# A helical minibinder against a Negativicutes acylphosphatase

Target, acylphosphatase from Negativicutes: MADLVRYFGTATGRVQGVGFRMFVQQNALELGITGWVKNMDDGTVTMEVQGTQEAIDRLEEVIRQGNYFIKVQSFGLEVRDVIAMERRFDIRY

Starting binder, 88 residues: SEFLKQFSHEEQLEIFKEIADIIEEVVDEYLPDSEEVRDLRNYLRMFRNRNKELMKKIESGEEVPEEELEEMEEVAELMLRMLIQFLQ

Computed backbone of the complex, before any changes:
């Protein structure tokens, strides 16, 4: 039985207006990760991600890789307390 | 996808353009202005510009790697998922 961990994440770069929140959500859902992702007024994107460490490591790889439209310049993760009974990954507005 | 592999690269880019046209028409007709709708419109604009760029490469005889067409397919899927979410 794998233990859950939770992180707060911040992405900088070309990450707003390029479908990045949906990109994160779709990859998170495929990896069994729960949490949320949100555009910030300063041009960054923040998120909270909860899942196995292995799933979160994979999500980070995918985020840093991006695609032709999504260009992540920096991405940092900070540990947070696990939330019980979280079942969704939501885009917040 | 296996569906798109039956088409030439030029035909695939034409299909991507048609998908973008349909998405934009639905956005224009049915969706109110909002931050998320503006996001999708900006994504459509960038997608169309890239599609034109790839078409010009094919027309000039330049090689377009298969990975770039696969990426365009993935982006089209993401835009369709955005559209579906906004319509619910």
């Amino acid at each position: 039985m794998a233990d859950l961990v939770r992180y707060f994440g911040t992405a900088t770069g070309r990450v707003q207006g390029v479908g990045f929140r949906m990109f994160v959500q779709q990859n998170a859902l495929e990896l069994g990760i729960t949490g949320w992702v949100k555009n910030m007024d300063d041009g960054t994107v923040t998120m909270e991600v909860q899942g196995t460490q292995e799933a979160i490591d994979r999500l980070e790889e995918v985020i840093r890789q991006g695609n032709y439209f999504i260009k992540v310049q920096s991405f940092g993760l900070e540990v947070r307390d696990v939330i019980a009974m979280e079942r969704r990954f939501d885009i917040r507005y | 996808s296996e569906f798109l592999k039956q088409f030439s690269h030029e035909e695939q880019l034409e299909i991507f353009k048609e998908i973008a046209d349909i998405i934009e028409e639905v956005v224009d007709e049915y969706l109110p202005d909002s931050e998320e709708v503006r996001d999708l419109r900006n994504y459509l604009r960038m997608f169309r510009n890239r599609n034109k760029e790839l078409m010009k490469k094919i027309e000039s005889g330049e090689e377009v790697p298969e990975e770039e067409l696969e990426e365009m397919e993935e982006v089209a899927e993401l835009m369709l998922r955005m559209l579906i979410q906004f319509l619910q």

The site comprises the target's G17–G19 loop, the helix carrying R21, M22, F23, Q25 and Q26, the G66–I70 loop, and nearby N39, I91 and Y93. The binder meets it with its third helix (including residues 36–53) and its fourth (including 71–85). All structures and effects described here are a structural model's predictions, unverified by experiment.

Each variant is made from, and compared with, the current lead, initially the starting binder. Swaps always refer to binder residues.

## The third helix and the target's loops

In complex with the target, the R50→K variant is predicted to be about affinity-neutral. Binder R50 lies against target Y68 and F69, whereas the lysine, in a shifted pose, touches target M22 and hydrogen-bonds to Q25. Binder Y43 gains a hydrogen bond to target N67, but binder N42 loses its bond to G17, and binder L78 and Q85 leave M22. Gains and losses seem to cancel, and the lead is unchanged.

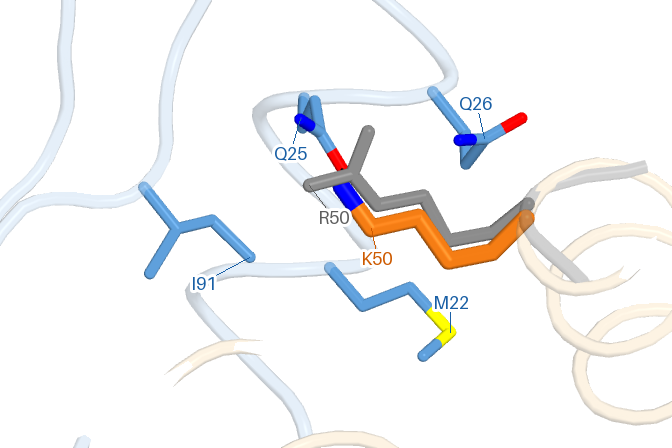
R50→K near target M22, Q25, Q26 and I91, with the old side chain gray, the new one orange and target residues blue. These views use one predicted model apiece and draw its polar contacts as dashes; the discussion ignores those that don't recur across predictions.

With Y43→D in place, the target is predicted to be engaged less well than by the current lead. The tyrosine covers target V18, G19 and F69, and the variant has no reliable pose. A short, charged side chain probably suits this nonpolar patch poorly.

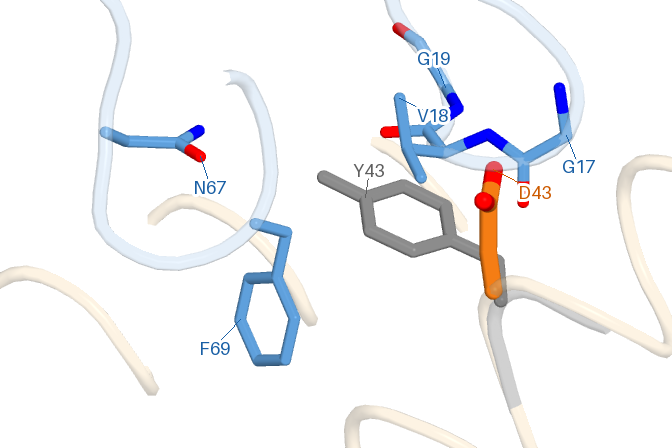
Y43→D near target G17, V18, G19, N67 and F69.

Against the current lead, N42→S + Y43→I + M46→H loses on predicted affinity. In the lead, binder N42 hydrogen-bonds to the target's G17 backbone, while Y43 and M46 share target V18 and F69. The swaps shorten the first, remove the ring from the second and make the third more polar. The model cannot place this variant with confidence, and no single swap can be blamed.

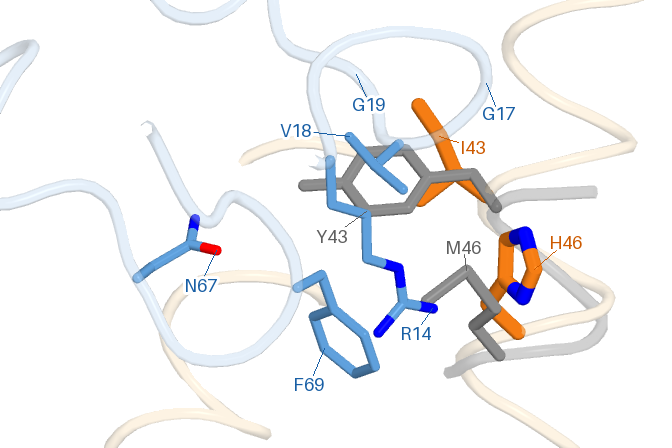
Y43→I and M46→H near target R14, V18, G19 and F69.

## Both helices across the site

The computed consequence of D39→N + Y43→G + L78→M is greatly weakened binding. Binder D39 normally forms a salt bridge with target R21, which neutral asparagine cannot do. Glycine removes the side chain at 43 and tends to destabilize helices, while methionine replaces the leucine resting on target M22, F23 and Q26. Any of these could contribute, and no dependable pose emerges.

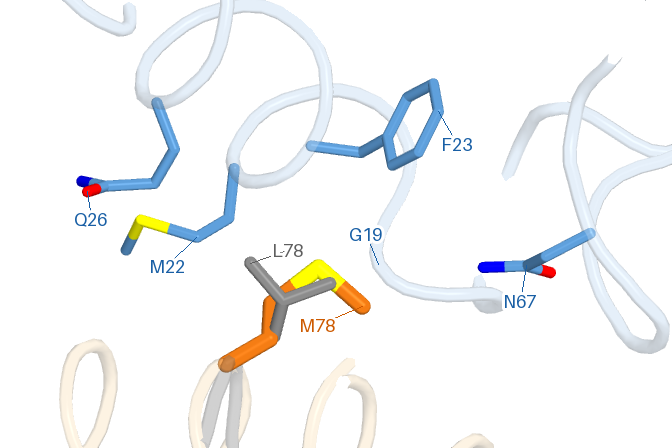
L78→M near target G19, M22, F23 and Q26.

For binding to the target, V75→E + R81→Y is expected to be detrimental. In the lead, binder V75 touches target F69 and binder R81 lies along target Q26. Putting a charge beside the phenyl ring is a plausible cost, but the pose is uncertain and the swaps are not tested separately.

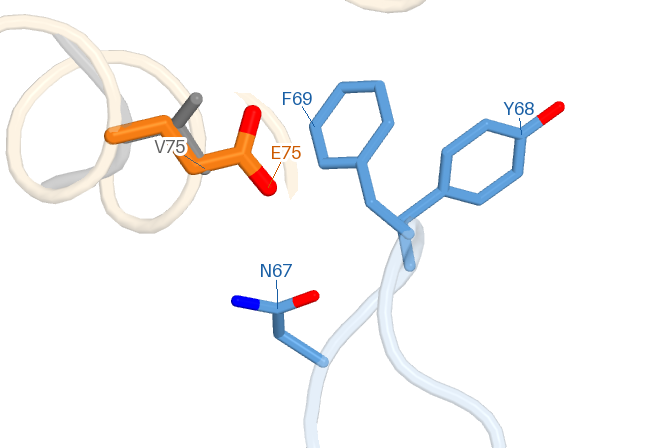
V75→E near target N67, Y68 and F69.

The E36→R + E71→P variant is modelled as affinity-reducing. Binder E36 rests on target Y93, and binder E71 contacts target N67 and Y68, hydrogen-bonding to the latter's backbone. Arginine brings positive charge near target R21, and proline cannot make that hydrogen bond and may distort the fourth helix. Without a trustworthy pose, both explanations remain tentative.

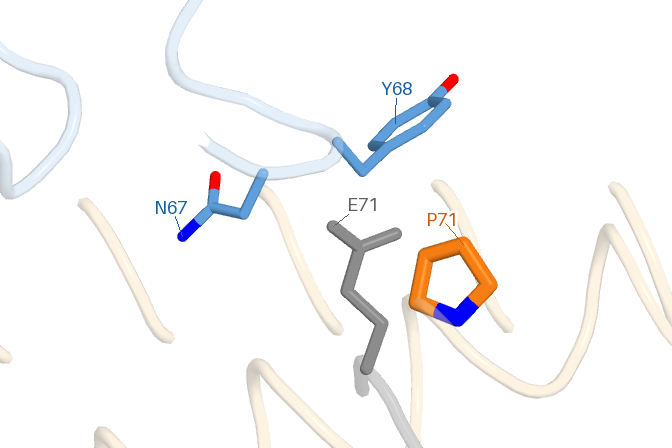
E71→P near target N67 and Y68.

## Around the target's G17–G19 loop and adjoining helix

With Y43→W in place, the target is predicted to be engaged far better, and this variant becomes the current lead. Tryptophan keeps the contacts with target V18 and G19, trades F69 for M22, and hydrogen-bonds to the V18 backbone. Elsewhere, binder E36 gains a salt bridge with target R21, and binder M72 reaches F69. The indole probably helps by pairing a broad nonpolar face with a hydrogen-bond donor.

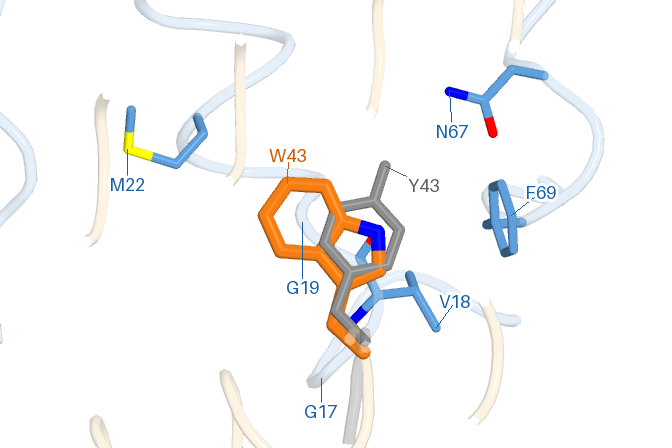
Y43→W near target V18, G19, M22 and F69.

Against the current lead, N42→R loses heavily on predicted affinity. The asparagine hydrogen-bonds to the target's G17 backbone, whereas the arginine finds no lasting contact and the binder adopts a different pose. A compact polar side chain appears to suit this loop better than a long, charged one.

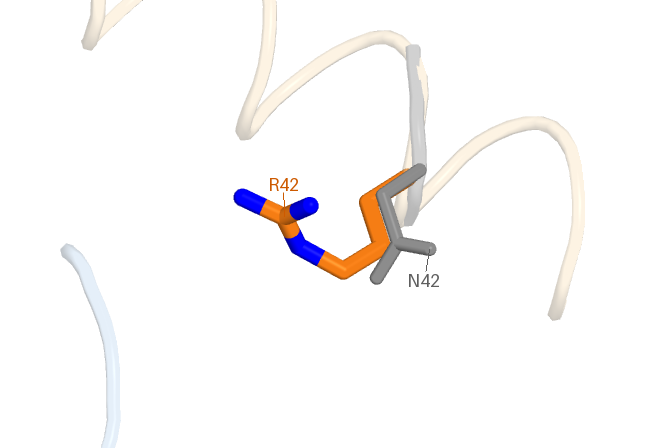
N42→R with the old binder overlaid on the new pose, and no target residue close enough to be drawn.

The modelled consequence of L78→Y is much weaker binding. The leucine fits against target F23 and Q26, and the tyrosine variant cannot be positioned reliably. The larger ring may lack room in this lead, or its hydroxyl may lack a partner.

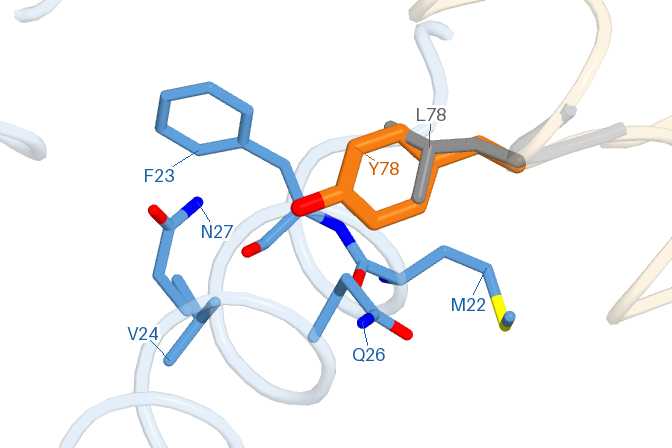
L78→Y near target M22, F23, Q26 and N27.

## The edge at target R21 and Y93

For binding to the target, E18→K + E36→D is predicted to be beneficial, and both swaps are carried forward. Position 18, on the binder's second helix, has no persistent target contact before or after. The shorter D36 keeps the glutamate's salt bridge with target R21 and its contact with Y93, which binder F86 now also touches. These modest differences do not reveal which swap is responsible.

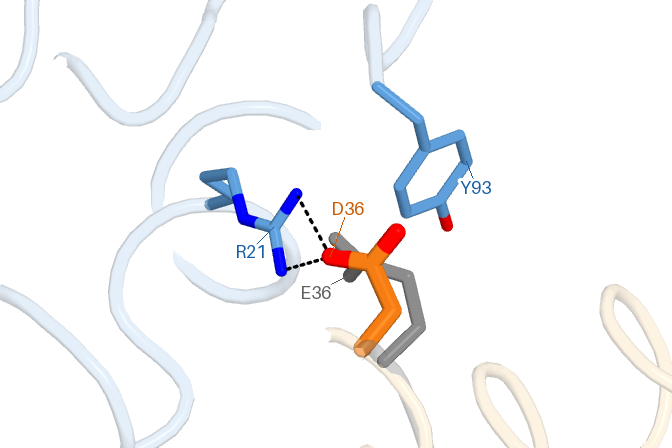
E36→D near target R21 and Y93.

## The nonpolar center

The M46→L + L80→I variant is computed to be affinity-reducing. Binder M46 spans target R14, V18 and F69, while leucine reaches only F69. Neither residue at 80 makes steady contact with the target. A new hydrogen bond from binder Q85 to target Y93 apparently fails to compensate.

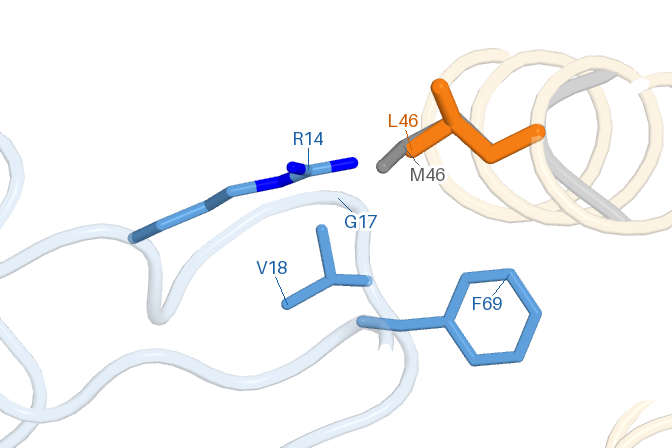
M46→L, from the variant with L80→I, near target R14, G17, V18 and F69.

With L78→F in place, the target is expected to be engaged far less well than by the current lead. The ring keeps target F23 and Q26 and adds M22, but binder W43 loses M22. Binder R50 also leaves target F69, and binder E35 gains contacts with target R21 and N39 as binder D39 loses its bond to N39. The exchange at M22 suggests that the rings at 43 and 78 compete for space.

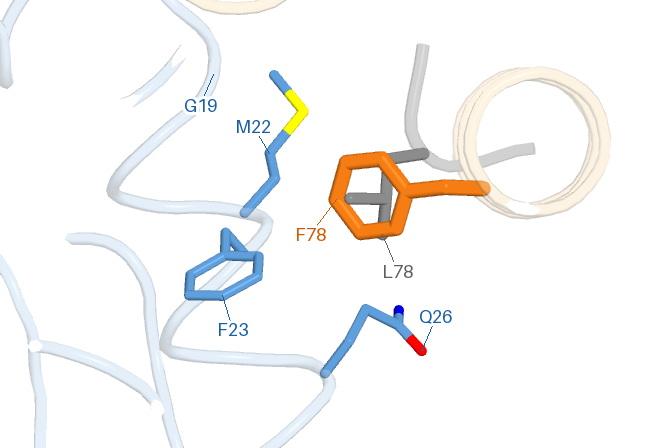
L78→F near target G19, M22, F23 and Q26.

Against the current lead, M46→L alone loses on predicted affinity. Leucine again keeps target F69 and gives up R14 and V18, so L80→I is not needed to explain the earlier loss. With tryptophan at 43, methionine's longer reach appears useful.

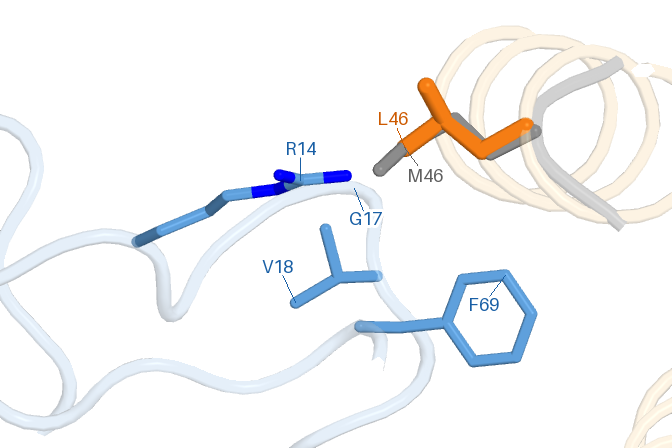
M46→L alone, near target R14, G17, V18 and F69.

The predicted consequence of W43→L + M46→L + L78→F is greatly strengthened binding, and this variant becomes the current lead. Binder L43 gives up tryptophan's backbone hydrogen bonds and its contacts with target G19 and M22, settling on V18 and F69. Binder L46 touches only F69, while binder F78 covers G19, M22 and F23. At the edges, binder E35 gains target R21 and Y93, and hydrogen bonds from binder D39 to target N39 and binder E53 to target Y68 disappear.

Two of these swaps are unfavorable on their own, so the gain depends on context. Plausibly, the smaller residue at 43 frees the surface that F78 takes over, although W43→L is never tested alone.

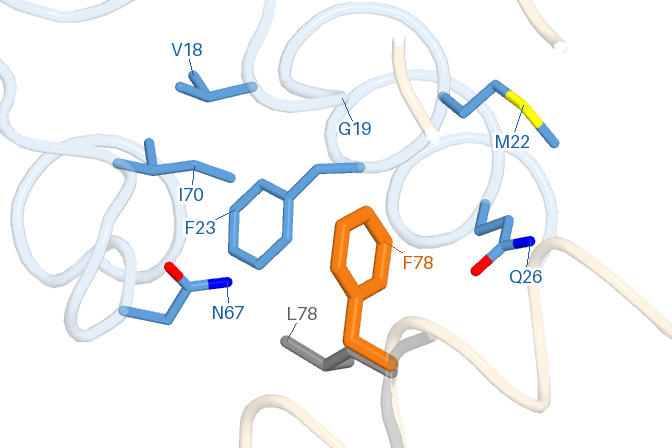
L78→F, from the variant with W43→L and M46→L, near target V18, G19, M22 and F23.

For binding to the target, L46→M + F86→M is modelled as roughly neutral, and the lead stays as it is. Binder M46 now touches only target F69, as the leucine does, and binder M86 retains the phenylalanine's contact with target M22. Methionine at 46 does not recover R14 and V18, which may explain why it shows no advantage here.

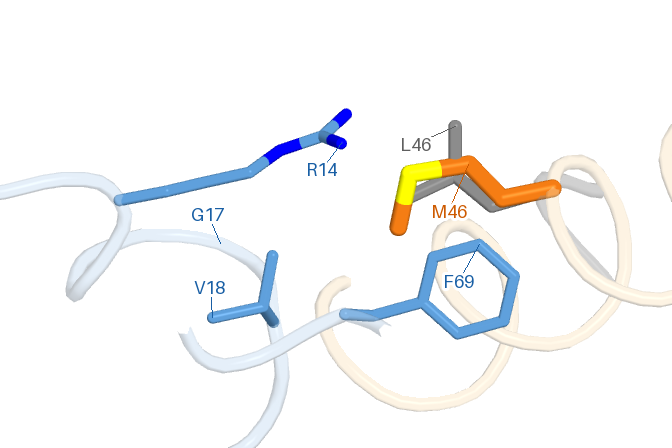
L46→M near target R14, G17, V18 and F69.

## The fourth helix

The V75→T variant is predicted to be affinity-reducing. Valine contacts target N67 and F69, and threonine keeps only F69. Binder F78 also loses target M22, and binder R81 loses a backbone hydrogen bond with target Q26. Since the two side chains are similar in shape, replacing a methyl with a hydroxyl is the likely cost.

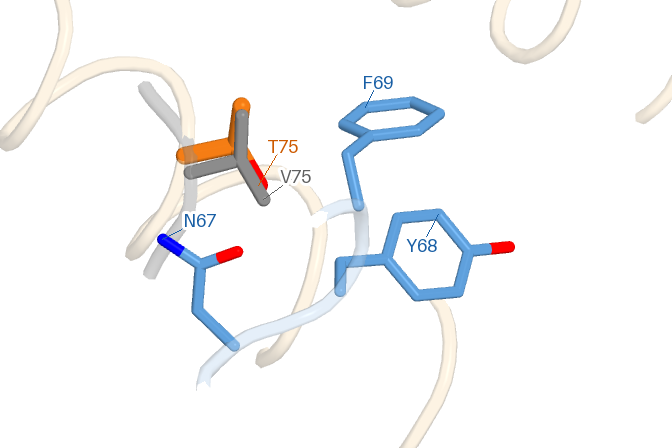
V75→T near target N67, Y68 and F69.

With V75→M + Q85→T in place, the target is predicted to be engaged far less well than by the current lead. Binder M75 keeps target F69 but exchanges N67 for Y68. Binder T85 retains target M22 and the hydrogen bond to Q26, but loses glutamine's bond to Q25. Binder F78 moves from M22 toward F69 and I70, and the hydrogen bonds from binder R50 to target Y68 and binder R81 to target Q26 are lost. The fourth helix seems to seat differently, though neither swap is isolated as the cause.

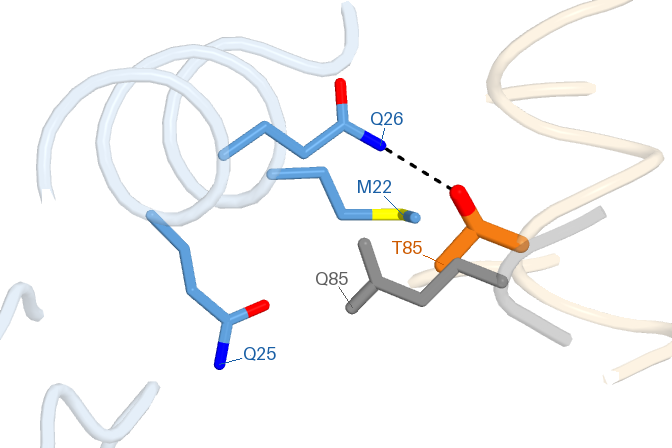
Q85→T near target M22, Q25 and Q26.

## The whole interface

The best design overall carries E18→K + E36→D + Y43→L + M46→L + L78→F. Its interface is modelled with confidence, and it is predicted to bind far better than the starting binder.

Final sequence: SEFLKQFSHEEQLEIFKKIADIIEEVVDEYLPDSEDVRDLRNLLRLFRNRNKELMKKIESGEEVPEEELEEMEEVAEFMLRMLIQFLQ

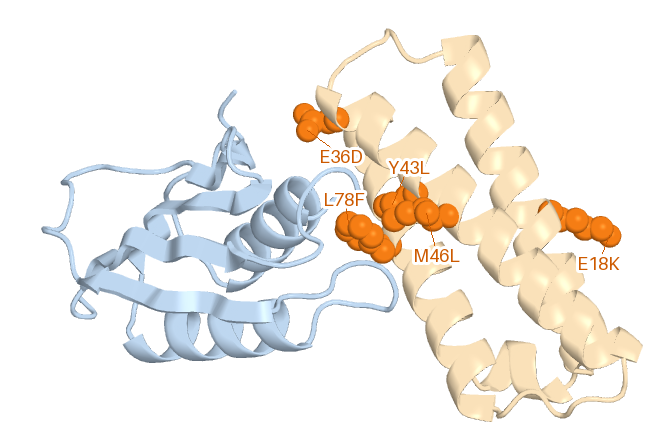
The final complex, with the target pale blue, the binder pale orange and side chains that differ from the start as orange spheres.

The predictions favor a nonpolar center whose side chains are sized to fit together. Binder L43, L46, F47 and V75 gather around target F69, F78 covers target G19, M22 and F23, and M82 and F86 add to the cover of M22. One large ring at 43 or 78 works best: tryptophan at 43 with L78 and M46 or, better still, phenylalanine at 78 with leucines at 43 and 46.

Around this center, the model favors acidic binder residues at 35, 36 and 39 facing target R21, and asparagine at 42 for the target's G17 backbone. The best design also keeps binder R50 and E71 against target Y68, and binder Q85 hydrogen-bonded to target Q25 and Q26. The predictions argue against aspartate at 43, arginine at 42, a polar residue at 75, and an aromatic ring at 78 while tryptophan occupies 43.